Engineer: The target is putative glycerol kinase 5 from Spirurina.

Target sequence: MLSFVAEGCSHDTALPLKWARSIGLFDDVAQTSSIAAKTPHTDLCFVPAFGGLQTPINDTNACCAFLGLRADTSKEHMLRAILESIAFRMYQIWNAVLKEITFEVSQVVRCCGGVSSNDFICQTISTLVNRPVQRISEQSFASARGVAMMAGITAGMWKKSDLDDMIQIDKTFTPRIDERSTLLNAFRRWEHNIKRCLHYYDT

Starting nanobody: EVQLQASGGGLVQAGGSLRLSCAASRSISNILMEGWYRQAPGKQRELVASIQDNGETRYPDSVKGRFAISRDNAENTVYLQMNSLKPEDTAVYYCNTITNRGREFWGQGTQVTVSS

Folding the sequences together gives this model.
Amino acid sequence: MLSFVAEGCSHDTALPLKWARSIGLFDDVAQTSSIAAKTPHTDLCFVPAFGGLQTPINDTNACCAFLGLRADTSKEHMLRAILESIAFRMYQIWNAVLKEITFEVSQVVRCCGGVSSNDFICQTISTLVNRPVQRISEQSFASARGVAMMAGITAGMWKKSDLDDMIQIDKTFTPRIDERSTLLNAFRRWEHNIKRCLHYYDT
Amino acid sequence: EVQLQASGGGLVQAGGSLRLSCAASRSISNILMEGWYRQAPGKQRELVASIQDNGETRYPDSVKGRFAISRDNAENTVYLQMNSLKPEDTAVYYCNTITNRGREFWGQGTQVTVSS
């Protein structure tokens, strides 16, 4: 039996950070995860819809927005909200995939690509999905993903242990189950706010 | 092949205590995380205690302060001390070990029933 999670790496996850840098929310992309981790959570939401919102929402006319700004909102709060929104989008996709599949999935989630370079995003995803998240190297993912996805989709011919031997793991994140209920409440608020941004450009 | 054996379940009255054990048939190298999960009939499995390789423990709010996970490396055993048990704690409890390489080992369940 093959157990795995389909990993969709969105090319659009880099755009919110590029935009945030261009308007001065941070200087060094390598510091964004530590800045966000040190910044207290607030009710601030970011809707990451620069090119609309794809699966599962599928609304090309959705707009970007910050919702819940306050007079004391800092650029660090805005940066944290942007990074959280990326994790929330991945969690939406995760939930949509789980509803569609009928086979067992591994307790461990693996990620690569642009989002996986940010420790705050990976940690947030781990807590949301309530499973360990492992960042794998780009090279290991390209080889393992191509081979495993084709076999897992068509034949299920590979044992999980064979794939584990091929994968180079860079870092592992474990779920912070004591923080999860607060994070899920933030996700539900964020999903509600997404609805306020749908159909914005309809014409 | 490593086997996990969960034991220590049973019937207990509300307010009582139980201690669950999860014994590994042999030492497991490179442990990332060990945990206890529970599943009531018709409900999704939920993680109720975790212990990291560095000894850090975490619990959801529903059991925090009542449940305590611990590890005895000499006996290859993980424990779950459950105090102040409530009828809503009634479930099959499963132990789990995950290695740094992402290998998973699961114990068979042990039934915990809390009567009012």

Analyst: Structures and binding changes alike are computed, not measured, and reflect how a structure prediction model rates each variant's interface.

Engineer: Numbering sequentially along each chain, what does R101S in the nanobody's CDR3 do?

Analyst: Predicted affinity falls. R101 hydrogen-bonds to the backbone of target D164 and I167, rests against I169, and makes a backbone hydrogen bond with target R110. Serine is probably too short to span that site, and the variant cannot be placed reliably.

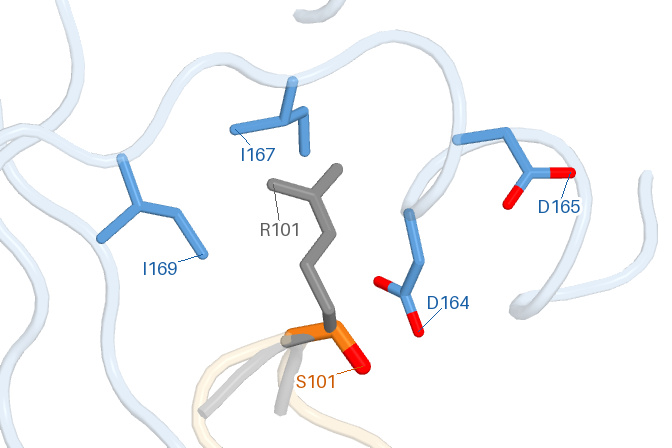
R101S near target D164, D165, I167 and I169, with the old side chain gray, the new one orange and target residues blue. Each close-up shows one of several predicted models, with close polar atoms joined by dashes; the text counts only contacts that most of the models share.

Engineer: What about R101K, which keeps the charge?

Analyst: It also scores below the starting design. Lysine only grazes target I169 and makes none of arginine's hydrogen bonds, while binder M33 and Y37 lose their contacts with target P132 and Q107. Positive charge alone seems insufficient.

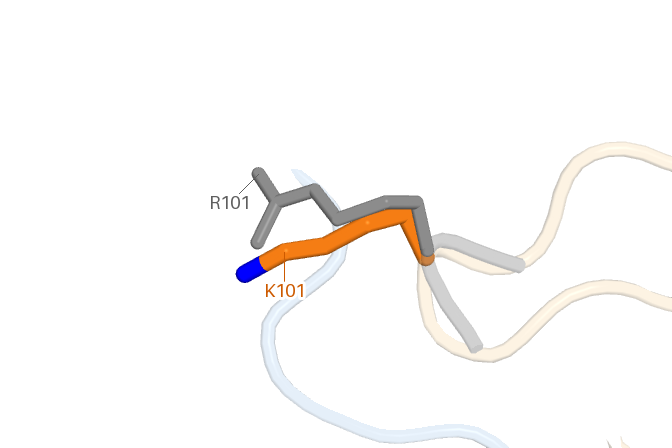
R101K, with no target residue close enough to draw.

Engineer: How does Q52L in CDR2 fare?

Analyst: It ranks higher and becomes the baseline. Leucine gives up glutamine's hydrogen bond to target T174 but still lies against it. Binder R58 gains hydrogen bonds to T174 and the target's P175 backbone, losing its salt bridge to D178. A nonpolar neighbour may suit threonine's methyl group while freeing its hydroxyl for R58.

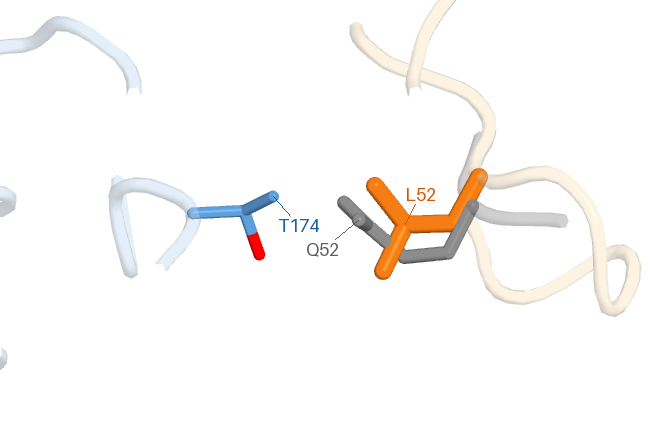
Q52L beside target T174.

Engineer: On that baseline, what happens with I98W in CDR3?

Analyst: Computed binding goes down. Isoleucine sits against target V108 and P132, and tryptophan reaches Q107 and R131 as well. However, binder R101 loses its hydrogen bonds to target R110 and D164, suggesting that the bulky ring disturbs the loop.

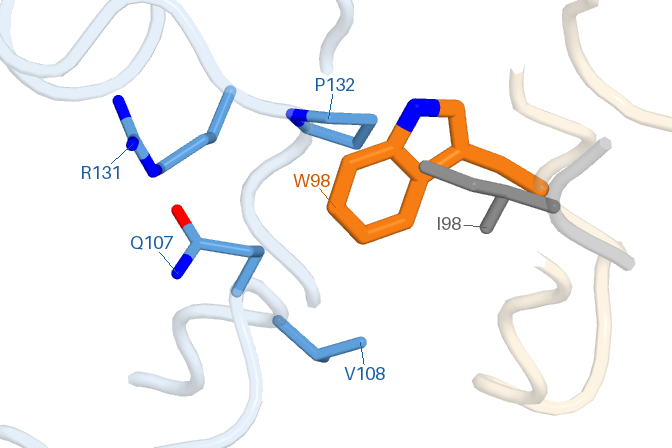
I98W among target Q107, V108, R131 and P132.

Engineer: And Y59D in CDR2?

Analyst: It scores far below the baseline, with no dependable binding arrangement. Tyrosine only brushes target I177 and D178, so lost contacts hardly explain the drop. Aspartate might be repelled by D178.

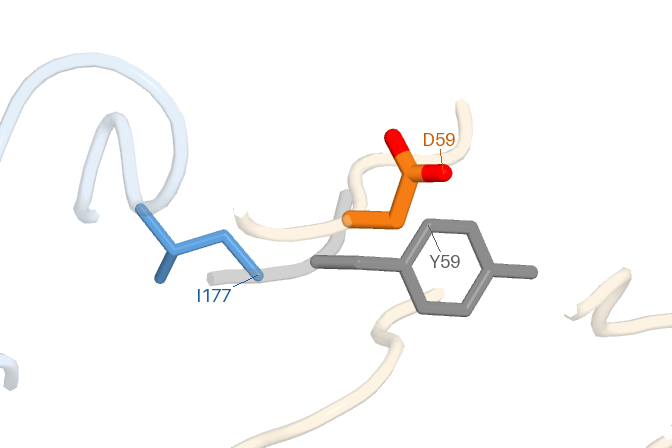
Y59D near target I177.

Engineer: The next trial pairs S50G in CDR2 with N100I in CDR3.

Analyst: Predicted affinity falls sharply. Binder S50 lightly touches target I177, and N100 makes a backbone hydrogen bond with target Q134. With both replaced, the docking becomes uncertain, and neither mutation can be blamed individually.

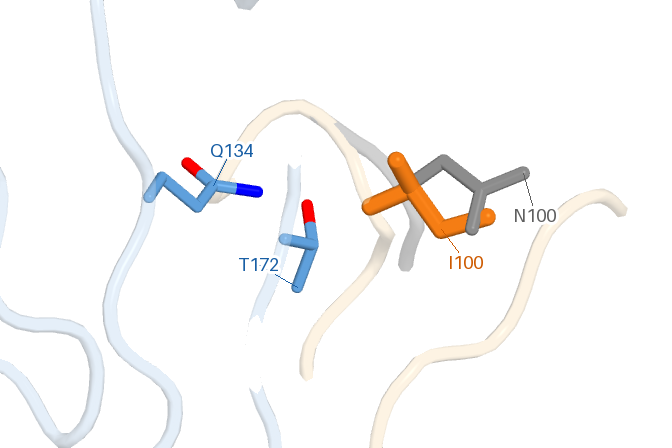
N100I with target Q134 and T172.

Engineer: What does R58Y in CDR2 do?

Analyst: It is expected to hurt badly. Arginine hydrogen-bonds to target T174 and P175 and lies along R176 and I177, despite R176's like charge. The variant has no convincing placement, perhaps because a rigid ring cannot reproduce that network.

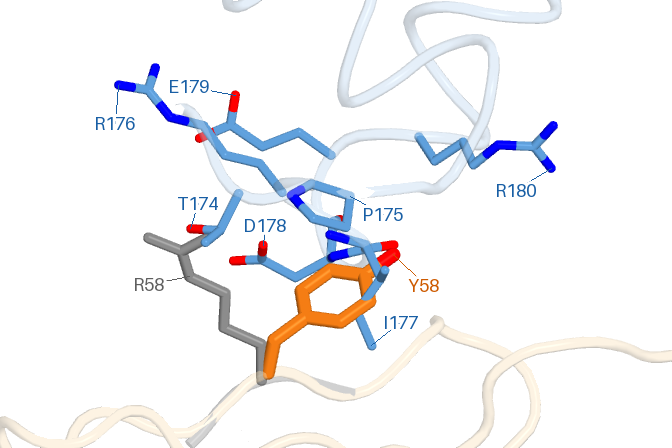
R58Y beside the target stretch from T174 to R180.

Engineer: How about E104L in CDR3?

Analyst: It ranks lower. Glutamate hydrogen-bonds to target S106 and the Q107 backbone, whereas leucine settles against target V108 and P132 as the nanobody shifts. Binder Q44 and R45 find new partners, but binder L32 and M33 leave P132, and L52 leaves target T174. The glutamate may help set the orientation.

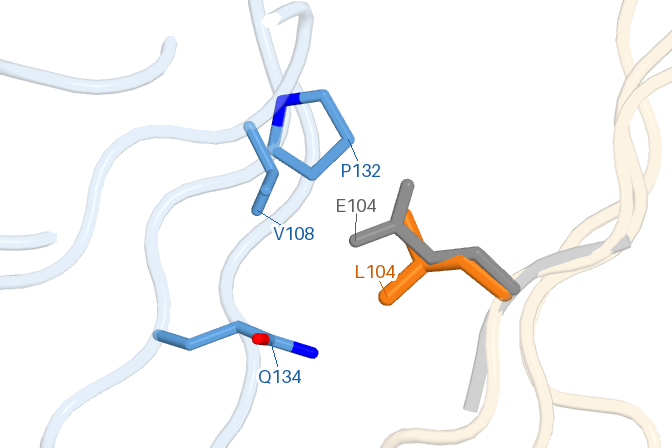
E104L with target V108, P132 and Q134.

Engineer: What if R58Y is combined with R101L?

Analyst: Computed binding drops steeply, and no reliable complex emerges. The pair removes arginines that bond to target T174 and P175 at one site, and D164 and I167 at the other. R58Y is already very damaging alone, so leucine's share is unclear.

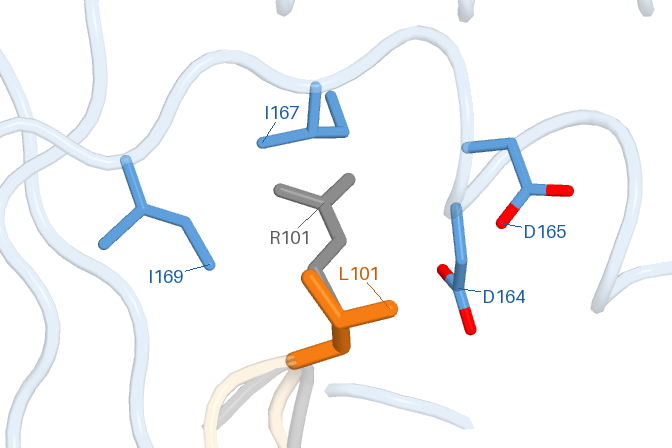
R101L near target D164, D165, I167 and I169.

Engineer: Back in CDR3, what comes of I98G?

Analyst: It ranks far lower, with its position on the target unresolved. Glycine has no side chain to cover target V108 and P132, and may loosen the loop. Together with the tryptophan result, this suggests a preference for a medium-sized hydrophobic residue.

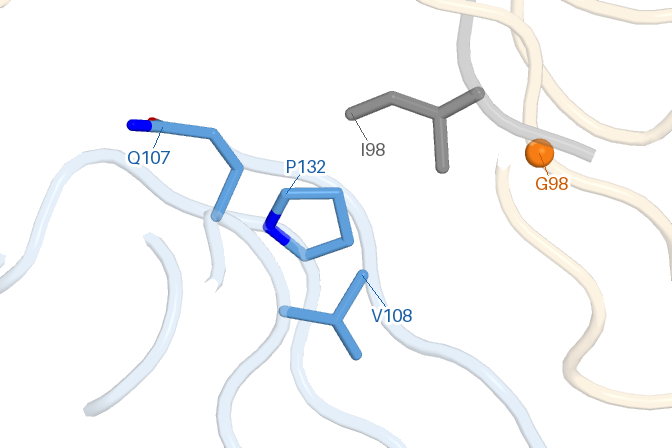
I98G beside target Q107, V108 and P132.

Engineer: And R101Q?

Analyst: Predicted affinity falls a long way. The backbone hydrogen bond with target R110 survives, but the contacts with D164, I167 and I169 disappear. Like serine and lysine, glutamine apparently cannot replace arginine's long reach and branched hydrogen-bonding tip.

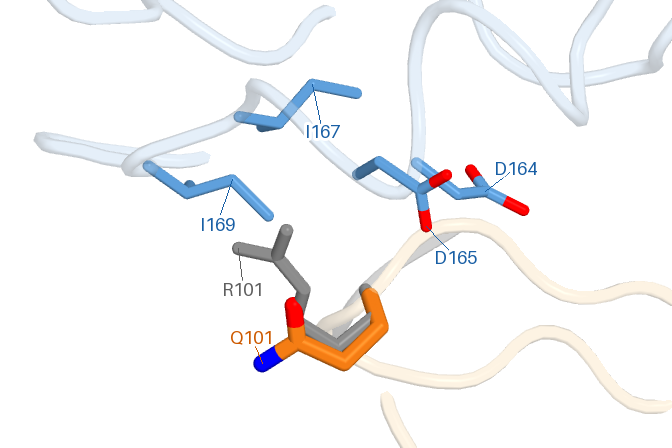
R101Q with target D164, D165, I167 and I169.

Engineer: What is the outcome for E56I in CDR2?

Analyst: It is expected to help, and joins Q52L in the baseline. Neither residue contacts the target steadily. Binder R58 regains its salt bridge to target D178 while giving up hydrogen bonds to T174 and P175. Removing a nearby negative charge might free R58, but the contacts do not clearly explain the gain.

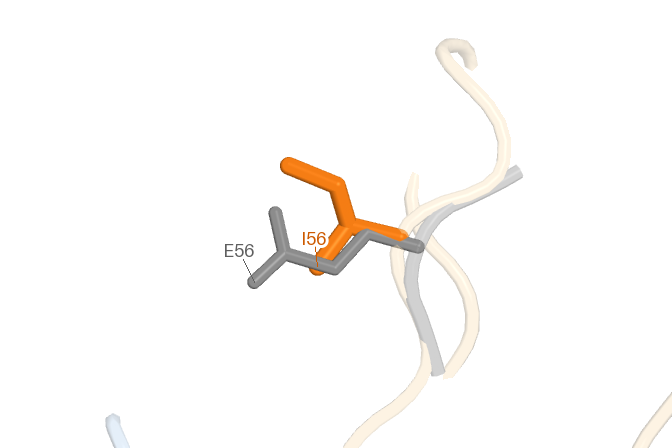
E56I, with no target residue near enough to show.

Engineer: Moving to CDR1, how does L32F do?

Analyst: It scores far below the new baseline. Leucine nestles against target P132, T172 and T174. With phenylalanine the model finds no trustworthy fit, possibly because the larger ring crowds that surface.

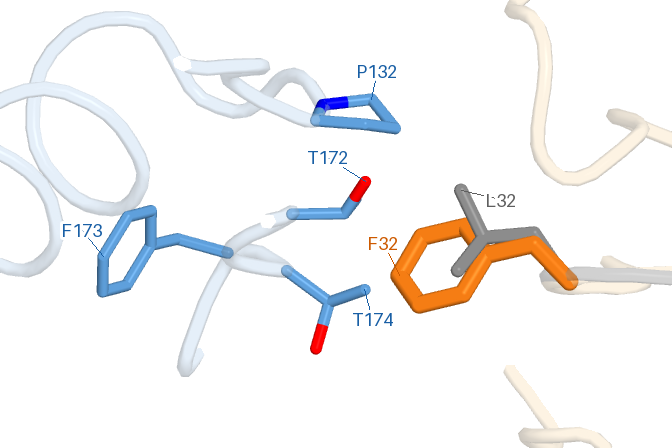
L32F against target P132, T172, F173 and T174.

Engineer: What about E104I in CDR3?

Analyst: Computed binding goes down. Glutamate's hydrogen bonds to target S106 and Q107, and its salt bridge to K160 in this baseline, give way to a nonpolar contact with V108. The nanobody shifts, pulling its L32 and M33 off target P132, much as with leucine.

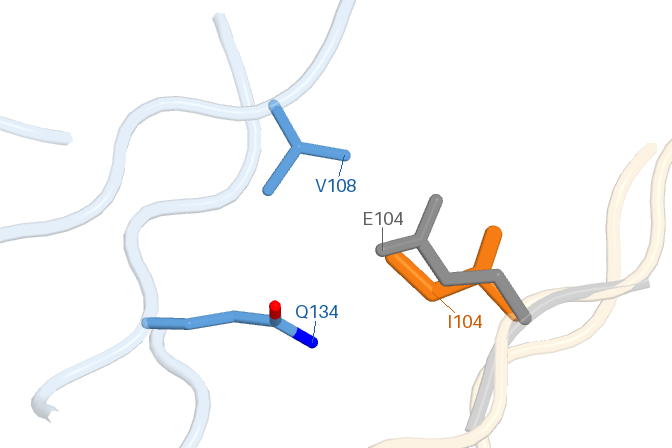
E104I near target V108 and Q134.

Engineer: The next trial combines S50H and Y59Q, both in CDR2.

Analyst: Predicted affinity rises, and both are carried forward. Where serine only skims target I177, histidine presses against P175 and I177. Glutamine, like tyrosine, just brushes target I177 and D178. Binder M33 loses contact with target T174, and binder E104 its hydrogen bond to target S106. Histidine plausibly fills a gap, though no variant separates the mutations.

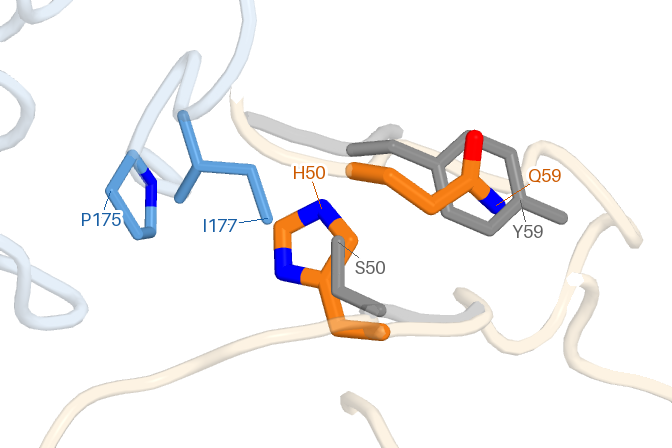
S50H and Y59Q with target P175 and I177.

Engineer: What do I98G and G102R do together in CDR3?

Analyst: They are expected to hurt greatly, and the binding geometry is left in doubt. Binder I98 now leans on target Q107 and P132, while G102 sits at the fringe of target V108 and Q134. Since I98G alone is very costly on an earlier baseline, this says little about the arginine.

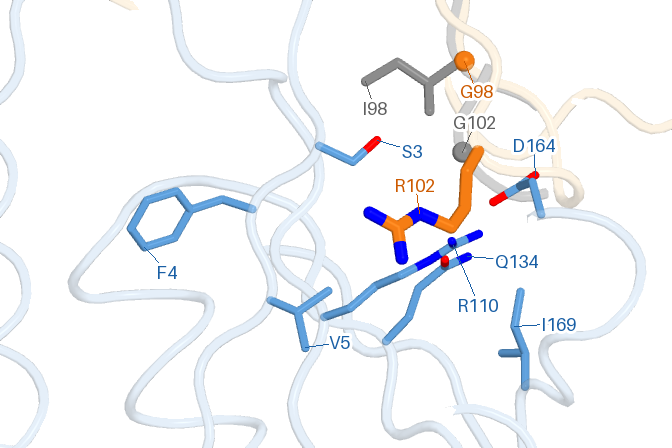
G102R and I98G, with target residues including R110, Q134, D164 and I169.

Engineer: How does N100Q in the same loop compare?

Analyst: It scores about level with the baseline, which keeps N100. The backbone hydrogen bond with target Q134 persists, and binder I98 gains contact with target V108. A bond made through the backbone may be indifferent to a slightly longer amide.

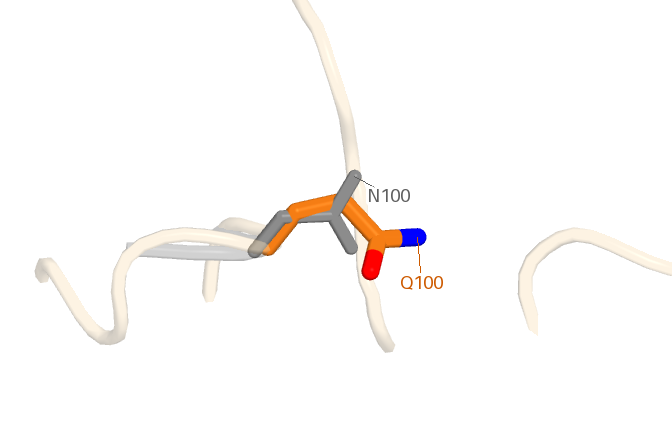
N100Q, with no target residue within drawing distance.

Engineer: And N100Y with G102Y?

Analyst: That variant ranks much lower and has no credible placement. Large rings replace the asparagine bonded to target Q134 and the glycine close to V108 and Q134. Crowding is plausible, but either mutation could be responsible.

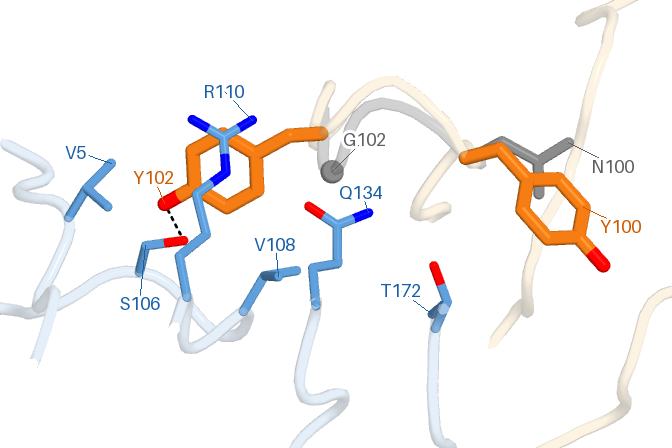
G102Y and N100Y, with target residues including V108, R110, Q134 and T172.

Engineer: Which design comes out best overall?

Analyst: The one carrying S50H, Q52L, E56I and Y59Q. It ranks far above the start, and its interface is predicted with confidence.

Final sequence: EVQLQASGGGLVQAGGSLRLSCAASRSISNILMEGWYRQAPGKQRELVAHILDNGITRQPDSVKGRFAISRDNAENTVYLQMNSLKPEDTAVYYCNTITNRGREFWGQGTQVTVSS

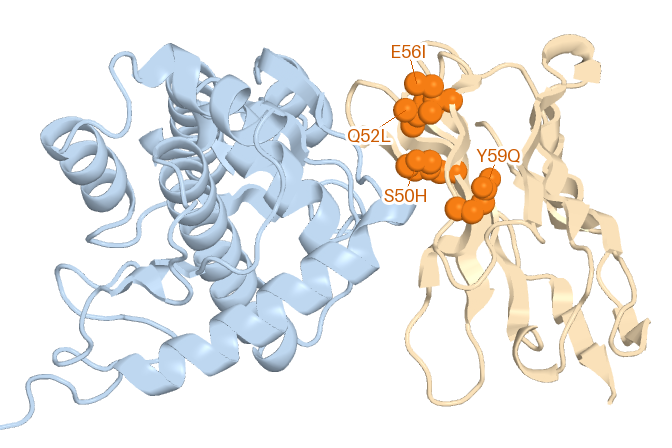
The final complex, with the target pale blue, the binder pale orange and the side chains of S50H, Q52L, E56I and Y59Q as orange spheres.

Engineer: So what does this target want from a binder?

Analyst: Along target T174 to I177, the predictions favor close packing supported by hydrogen bonds. On the binder, that means leucine at 52, arginine at 58, and histidine at 50, tested only alongside glutamine at 59. Framework L47 and P60 also cover target I177, and isoleucine is preferred to glutamate at binder position 56 despite making no steady contact.

Around target P132, they favor medium-sized aliphatic side chains, the binder's L32 and I98. CDR3 also appears to need its polar anchors: R101 reaching the backbone of target D164 and I167, and E104 beside target S106 and Q107. Binder position 100 accepts asparagine or glutamine.

The predictions disfavor replacing the binder's R58 or R101, large rings at 32 or 98, glycine at 98, aspartate at 59, hydrophobic residues at 104, and paired tyrosines at 100 and 102.